# Side-chain substitutions in a minibinder against a BMC domain protein

The surface that this binder covers, on a BMC domain-containing protein from Bacillota, is made of β-strands, adjoining loops and one face of a helix. It mixes hydrophobic side chains with acidic and basic ones.

Target sequence: MGQAYGFFEIPSVTAAVVAVDIMCKTAEVEMVTWEKKLGGRLVTIIIRGDVSAVTQAIETAAANGIKKPVAYVVIPSPHEEVLKLVNNSANRIA

The binder is a helical miniprotein of 66 residues.

Starting binder sequence: SEAEALKELDGILAEWLLYDAYDKGKISSKEKVKEGIGKVEKMVFKSAGEMAKDIRKTKKELIEEN

Backbone model:
């Protein structure tokens, strides 16, 4: 049973924190990891859950956050190579 | 659509992996990162797995060009 994963890229750490708060309050989703690059000026949030929950969370955060995301996507059942990247990231912050 | 989703995903993963290499000093300039992202965006992928592998190859090539 695979979960859907949401990828949400936004140009600051503060905006990312606000976005995660919106996502978690909007739907039954779990934050898996995040990646901060360029000194925090490029942040990718990764969440998971049921496809409908992840979609709702991502879209609500994109519409209602403090900054416009650079990009976002929902992948209903990511390939194992993508999951390796995500899980390696999550293990580094655990 | 699936094709549109894969296109968005490839951009996000390329920025993640290539800027990570830049931040770690393995790629010497943001210009080279942008060139690598452009190469990935021109690739045609059949699946997310092929995309992840090709982005890793592009990362290795840019690191070796330093």
């Amino acid at each position: 049973m695979g979960q859907a994963y949401g990828f949400f890229e936004i140009p600051s750490v503060t905006a990312a924190v606000v976005a995660v708060d919106i996502m978690c309050k909007t739907a039954e989703v779990e934050m898996v990891t995040w990646e901060k690059k360029l000194g925090g000026r490029l942040v990718t949030i990764i969440i998971r859950g049921d496809v409908s929950a992840v979609t709702q969370a991502i879209e609500t955060a994109a519409a209602n956050g403090i900054k416009k995301p650079v990009a976002y996507v929902v992948i209903p059942s990511p390939h194992e190579e993508v999951l390796k990247l995500v899980n390696n990231s999550a293990n580094r912050i655990a | 659509s699936e094709a549109e989703a894969l296109k968005e995903l490839d951009g996000i993963l390329a920025e993640w992996l290539l800027y990570d290499a830049y931040d770690k000093g393995k790629i010497s300039s943001k210009e080279k990162v942008k060139e690598g992202i452009g190469k990935v965006e021109k690739m045609v992928f059949k699946s997310a797995g092929e995309m992840a592998k090709d982005i890793r190859k592009t990362k290795k090539e840019l690191i070796e060009e330093n």

Helix 1 of the binder lies across the target's strands and supplies most of the interface. Helix 2 passes near target R41, and helix 3 meets the target's helix around E81. Each variant is made from the best design so far, called the parent sequence, and is compared with it. All structures and changes in binding described here are computed predictions, not measurements.

## Variant 1: D20Y

Applied to this binder, D20Y is predicted to be detrimental to binding. In the parent sequence, D20 on helix 1 lies close to the like-charged target E35, but it also rests against target K37 and forms a salt bridge with it. Tyrosine removes the charge and adds a bulky ring. The variant cannot be placed on the target with confidence, so loss of the salt bridge is a plausible explanation only. D20 stays.

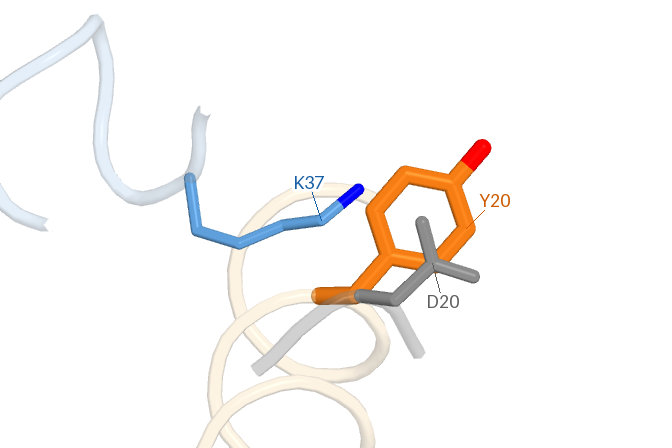
D20Y near target K37, with the variant laid onto the parent's pose; the old side chain is gray, the new one orange and the target's residues blue. Here and below, any dashes link polar atoms that lie close in one sampled model; the text counts only contacts that most of the models share.

## Variant 2: G49E

Think of G49E as a predicted downgrade to binding. Binder G49, on helix 3, only grazes target H79 and E81. Glutamate could bring unwelcome bulk or negative charge to this edge of the present interface, but the modelled placement is too uncertain to show a cause. The substitution is not carried forward.

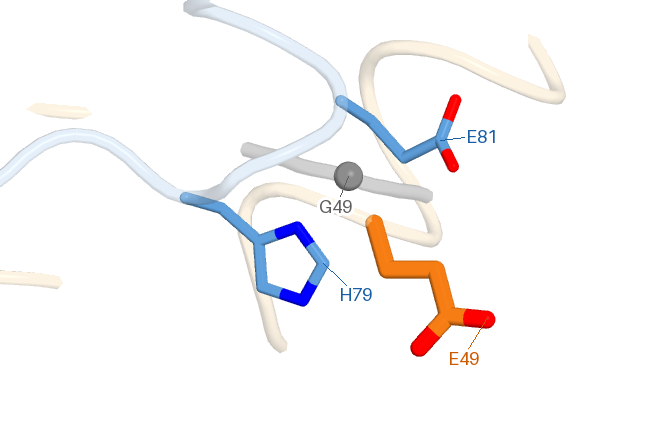
G49E with target H79 and E81.

## Variant 3: E15R

If E15R is tested, it is expected to come out far ahead of the parent sequence. Binder E15, on helix 1, holds a negative charge close to target E9. Arginine reverses that charge, forms a salt bridge with E9, and lays its long side chain against both E9 and target L42.

Replacing a repulsion with an attraction probably explains the size of the gain, which comes even though binder W16 loses its contact with target V86. The E15R variant becomes the parent sequence.

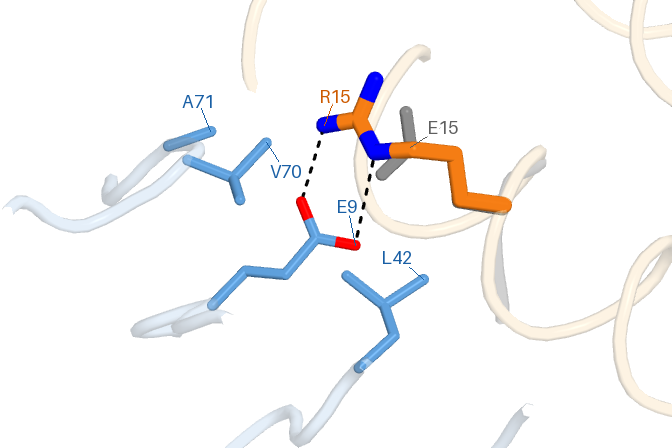
E15R with target E9, L42, V70 and A71.

## Variant 4: A48P/K53N

With A48P/K53N, the binder is predicted to hold the target about as well as the parent sequence does. Both positions are on helix 3. A48 only brushes target H79 and V82, whereas proline settles against H79. Meanwhile K53 leans on target E81, and the shorter, uncharged asparagine makes no lasting contact. A gain may offset a loss, or neither may matter much. The pair is not kept.

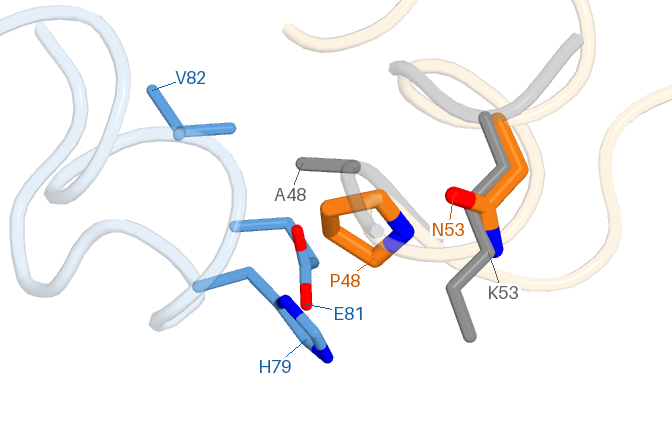
A48P/K53N with target H79, E81 and V82.

## Variant 5: I12H

Once I12H is introduced, the design is predicted to become a weaker binder. I12, on helix 1, packs against target F7, A71 and Y72 on the strands. Histidine touches target F7, E9, A71 and V73, and forms hydrogen bonds to E9 and the backbone of Y72. Elsewhere, binder A48 gains contact with target H79, while binder L9 loses target V73.

New hydrogen bonds need not improve an interface, because a polar group must give up its bonds to water to make them. The aliphatic isoleucine probably suits this largely hydrophobic patch better, and it is retained.

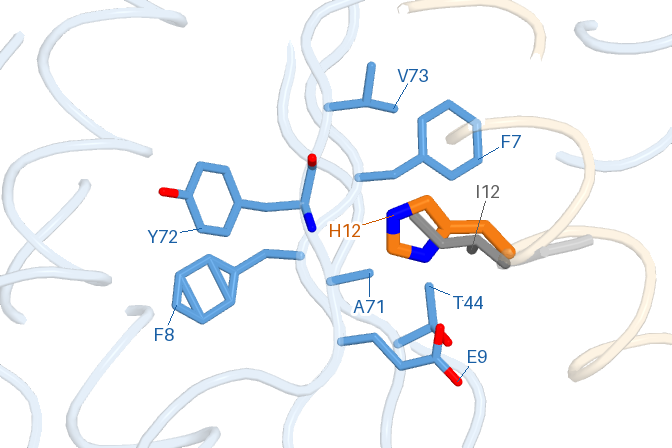
I12H among target residues including F7, E9, A71, Y72 and V73.

## Variant 6: A52L

In this binder, A52L is predicted to be highly beneficial for binding. In the parent sequence, A52 on helix 3 scarcely reaches target E81 and L85. Leucine extends far enough to pack against target E81 and V82, and binder A48 also comes to rest on target H79. The larger hydrophobic side chain likely fills a gap and seats helix 3 more firmly on the target's helix. A52L joins E15R in the parent sequence.

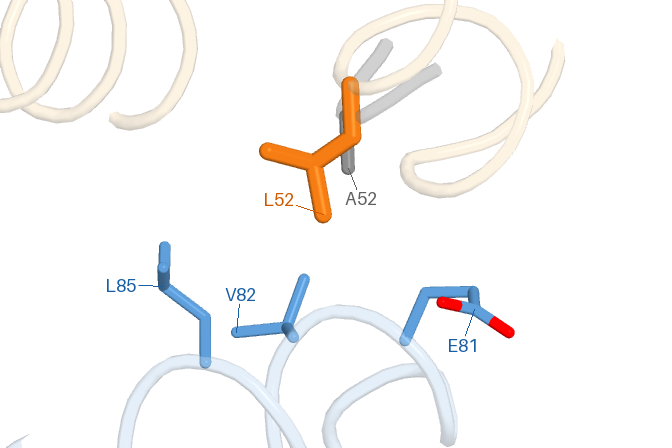
A52L with target E81, V82 and L85.

## Variant 7: E8I

E8I is best thought of as neutral for predicted binding. E8, on helix 1, lies against target V73, and isoleucine does the same. A hydrophobic residue might seem the better partner for valine, but it picks up no additional contact here. The parent sequence keeps E8.

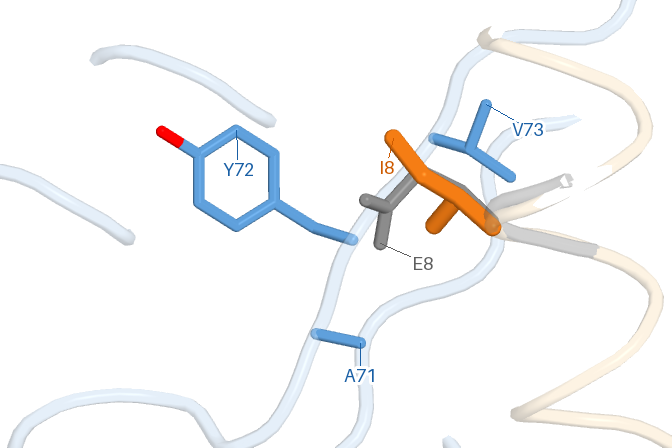
E8I with target A71, Y72 and V73.

## Variant 8: L52F

Put to the test, L52F is expected to fall behind the parent sequence. Phenylalanine preserves the leucine's contacts with target E81 and V82 and adds target L85, so the contacts alone do not explain the loss. One reading is that the site has a preferred size and shape: alanine underfills it, while a rigid aromatic ring fits less comfortably than leucine. L52 stays.

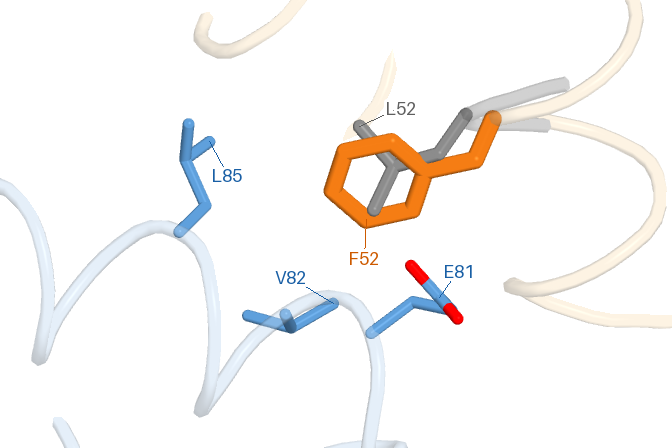
L52F with target E81, V82 and L85.

## Variant 9: G49E with E15R/A52L present

As for G49E on the current binder, predicted binding is about the same as that of the parent sequence. Glycine and glutamate each make only glancing contact with target H79. The same substitution is unfavorable in the starting design, so its effect depends on context. Perhaps an interface supported by binder R15 and L52 tolerates a change at its edge more easily. G49 is retained.

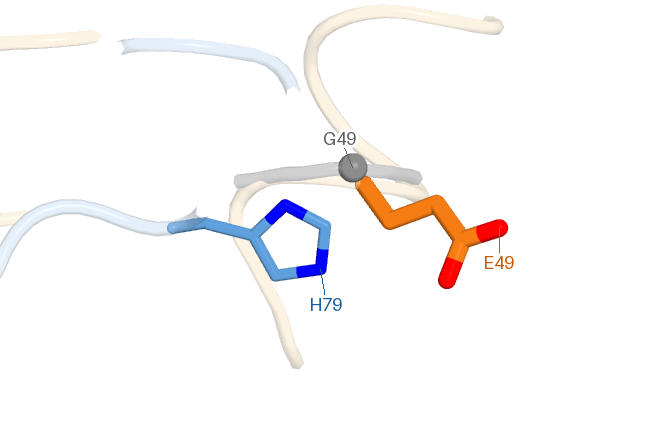
G49E with target H79.

## Variant 10: E8T

With E8T in place, the modelled binder becomes neither tighter nor weaker. Threonine is shorter than glutamate and uncharged, yet it still meets target V73. This suggests that the contact needs neither a long side chain nor a negative charge. The parent sequence is unchanged.

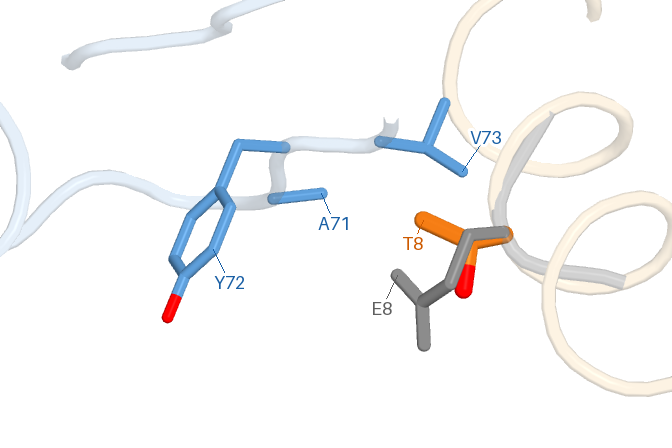
E8T with target A71, Y72 and V73.

## Variant 11: I12W

Applied to the parent sequence, I12W is predicted to be severely detrimental to binding. Tryptophan keeps contact with target F7 but gives up A71 and Y72, reaching instead to target E9, T44 and I46 and forming a hydrogen bond with T44. The large ring probably cannot fit where isoleucine sits. Together with I12H, this points to a preference for a compact aliphatic side chain, and I12 stays.

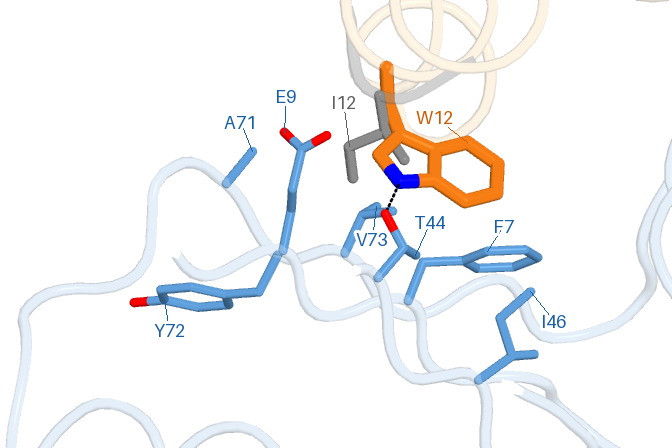
I12W among target residues including F7, E9, T44, I46, A71 and Y72.

## Variant 12: D10G/D54E

Think of D10G/D54E as a predicted upgrade to binding. Neither position 10 on helix 1 nor position 54 on helix 3 makes a persistent contact with the target, before or after substitution, so contacts do not account for the gain. An indirect effect on the binder's shape or charge is possible, and neither substitution can be credited alone. Both enter the parent sequence.

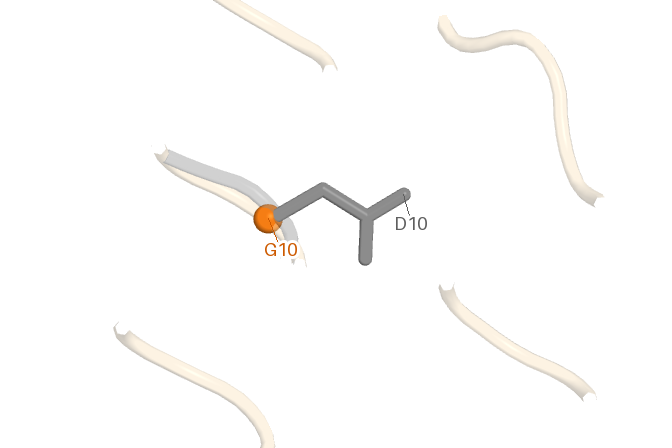
D10G, with no target residue close enough to be drawn.

## Variant 13: E8D

If E8D is tested, it is expected to finish level with the parent sequence. Aspartate keeps the negative charge on a shorter side chain and still touches target V73. Binder K30 is no longer close to the like-charged target R41, with no evident benefit. Position 8 thus accepts hydrophobic, polar and acidic residues alike, and E8 remains.

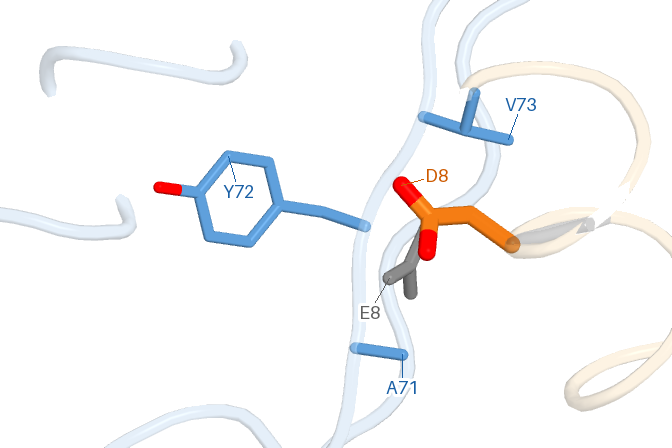
E8D with target A71, Y72 and V73.

## Variant 14: W16L/D23E

In the case of W16L/D23E, the binder is predicted to hold the target more loosely. W16, on helix 1, spans from target E35 and I46 on the strands to L85 and S89 on the target's helix. Leucine reaches only the strand residues E35, K37 and T44. Further along helix 1, E23 preserves both the packing of D23 against target K37 and its hydrogen bond to the backbone of target L38.

The effects spread: binder L9 gains target V82, but binder L13 loses target L85, and binder Y22 and K30 both lose target L38. This wider loss of packing may explain the outcome, although it cannot be assigned to either substitution. Neither is kept.

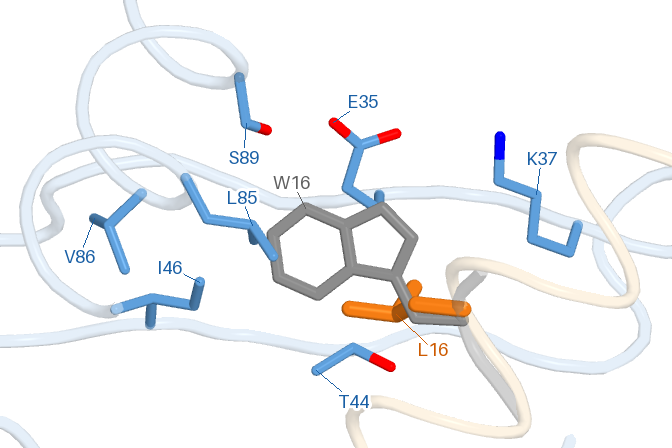
W16L with target E35, K37, T44, I46, L85, V86 and S89.

## Variant 15: W16I

Once W16I is introduced, predicted binding is neither tighter nor weaker. Isoleucine contacts target E35 and T44, giving up the tryptophan's reach to target I46, L85 and S89. The large ring is therefore apparently dispensable, which cautions against blaming the W16L/D23E result simply on a smaller residue at position 16. The parent sequence keeps W16.

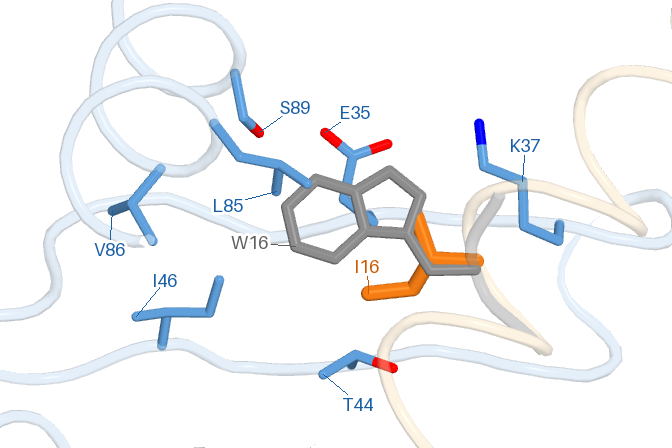
W16I with target E35, K37, T44, I46, L85, V86 and S89.

## Variant 16: Y19F

In this binder, Y19F is predicted to be neutral for binding. Y19, on helix 1, rests against target K37, L38 and L42, and phenylalanine keeps the same partners. The two residues differ only by a hydroxyl group, so the ring appears to provide the useful contact. Y19 is retained.

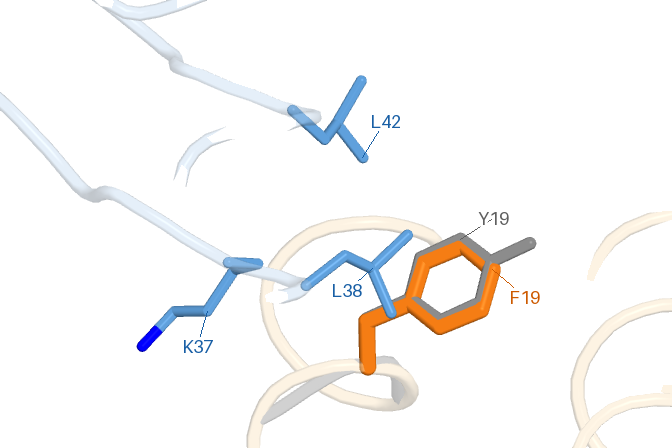
Y19F with target K37, L38 and L42.

## Variant 17: A5K

A5K can be regarded as a neutral substitution for computed binding. A5, near the start of helix 1, is only just within reach of target V73 and I75. Lysine packs against V73 and forms a hydrogen bond to the backbone of target V74. The cost of ordering a flexible side chain and displacing its water may cancel what these contacts offer. A5 stays.

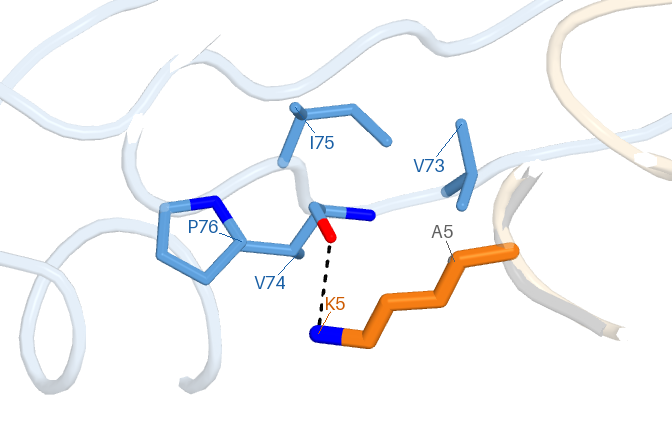
A5K with target V73, V74, I75 and P76.

## Variant 18: A5I/D20F

If A5I/D20F is tested, it is expected to come out behind the parent sequence. Isoleucine at position 5 makes fuller contact with target V73 than alanine does. Phenylalanine at position 20 still lies against target K37 and removes the like charge near target E35, but it cannot form the salt bridge. Binder D23 also stops packing against K37.

Since D20Y is unfavorable too, the lost salt bridge is the likelier cause, though this pair does not separate the two substitutions. Neither is carried forward.

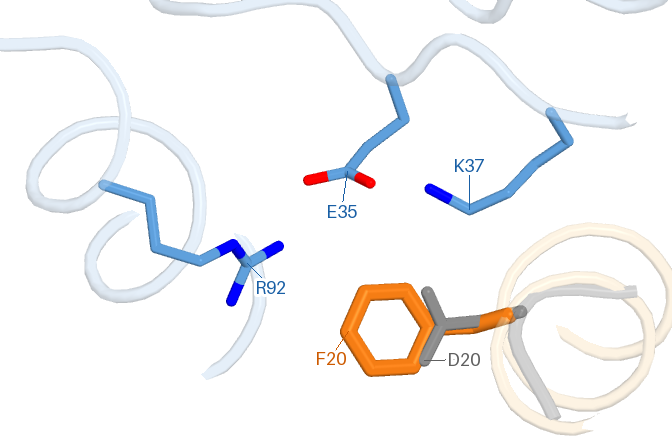
D20F with target E35, K37 and R92.

## The final design: D10G/E15R/A52L/D54E

The best design of the series carries D10G/E15R/A52L/D54E. It is predicted to bind far better than the starting design, and its interface is modelled with confidence.

Final binder sequence: SEAEALKELGGILARWLLYDAYDKGKISSKEKVKEGIGKVEKMVFKSAGEMLKEIRKTKKELIEEN

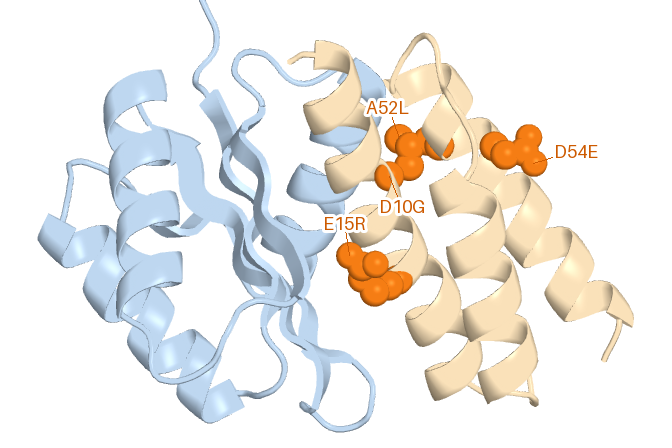
The whole final complex, with the target in pale blue, the binder in pale orange and the side chains that differ from the start as orange spheres.

## What this target wants from a binder

The predictions favor hydrophobic side chains of the right size. Binder position 12 does best with isoleucine against target F7, A71 and Y72, and position 52 with leucine against target E81 and V82. Binder L9, L13 and L17 add further packing, although no variant tests them.

They also favor complementary charges along helix 1: arginine at position 15 opposite target E9, and aspartate at position 20 beside target K37. The modelled interface includes a salt bridge from binder R56 to target E81 and a hydrogen bond from binder D23 to the backbone of target L38, whose separate contributions are unknown. Away from the interface, G10 and E54 are favored as a pair.

Other binder positions are more permissive. Position 8 accepts varied chemistry, position 5 alanine or lysine, position 16 tryptophan or isoleucine, and position 19 tyrosine or phenylalanine. The predictions argue against glutamate at 15, histidine or especially tryptophan at 12, alanine or phenylalanine at 52, an aromatic ring at 20, and the W16L/D23E combination, while glutamate at 49 is neutral at best. On this surface, matching charge and shape is a better guide to predicted binding than adding contacts or hydrogen bonds.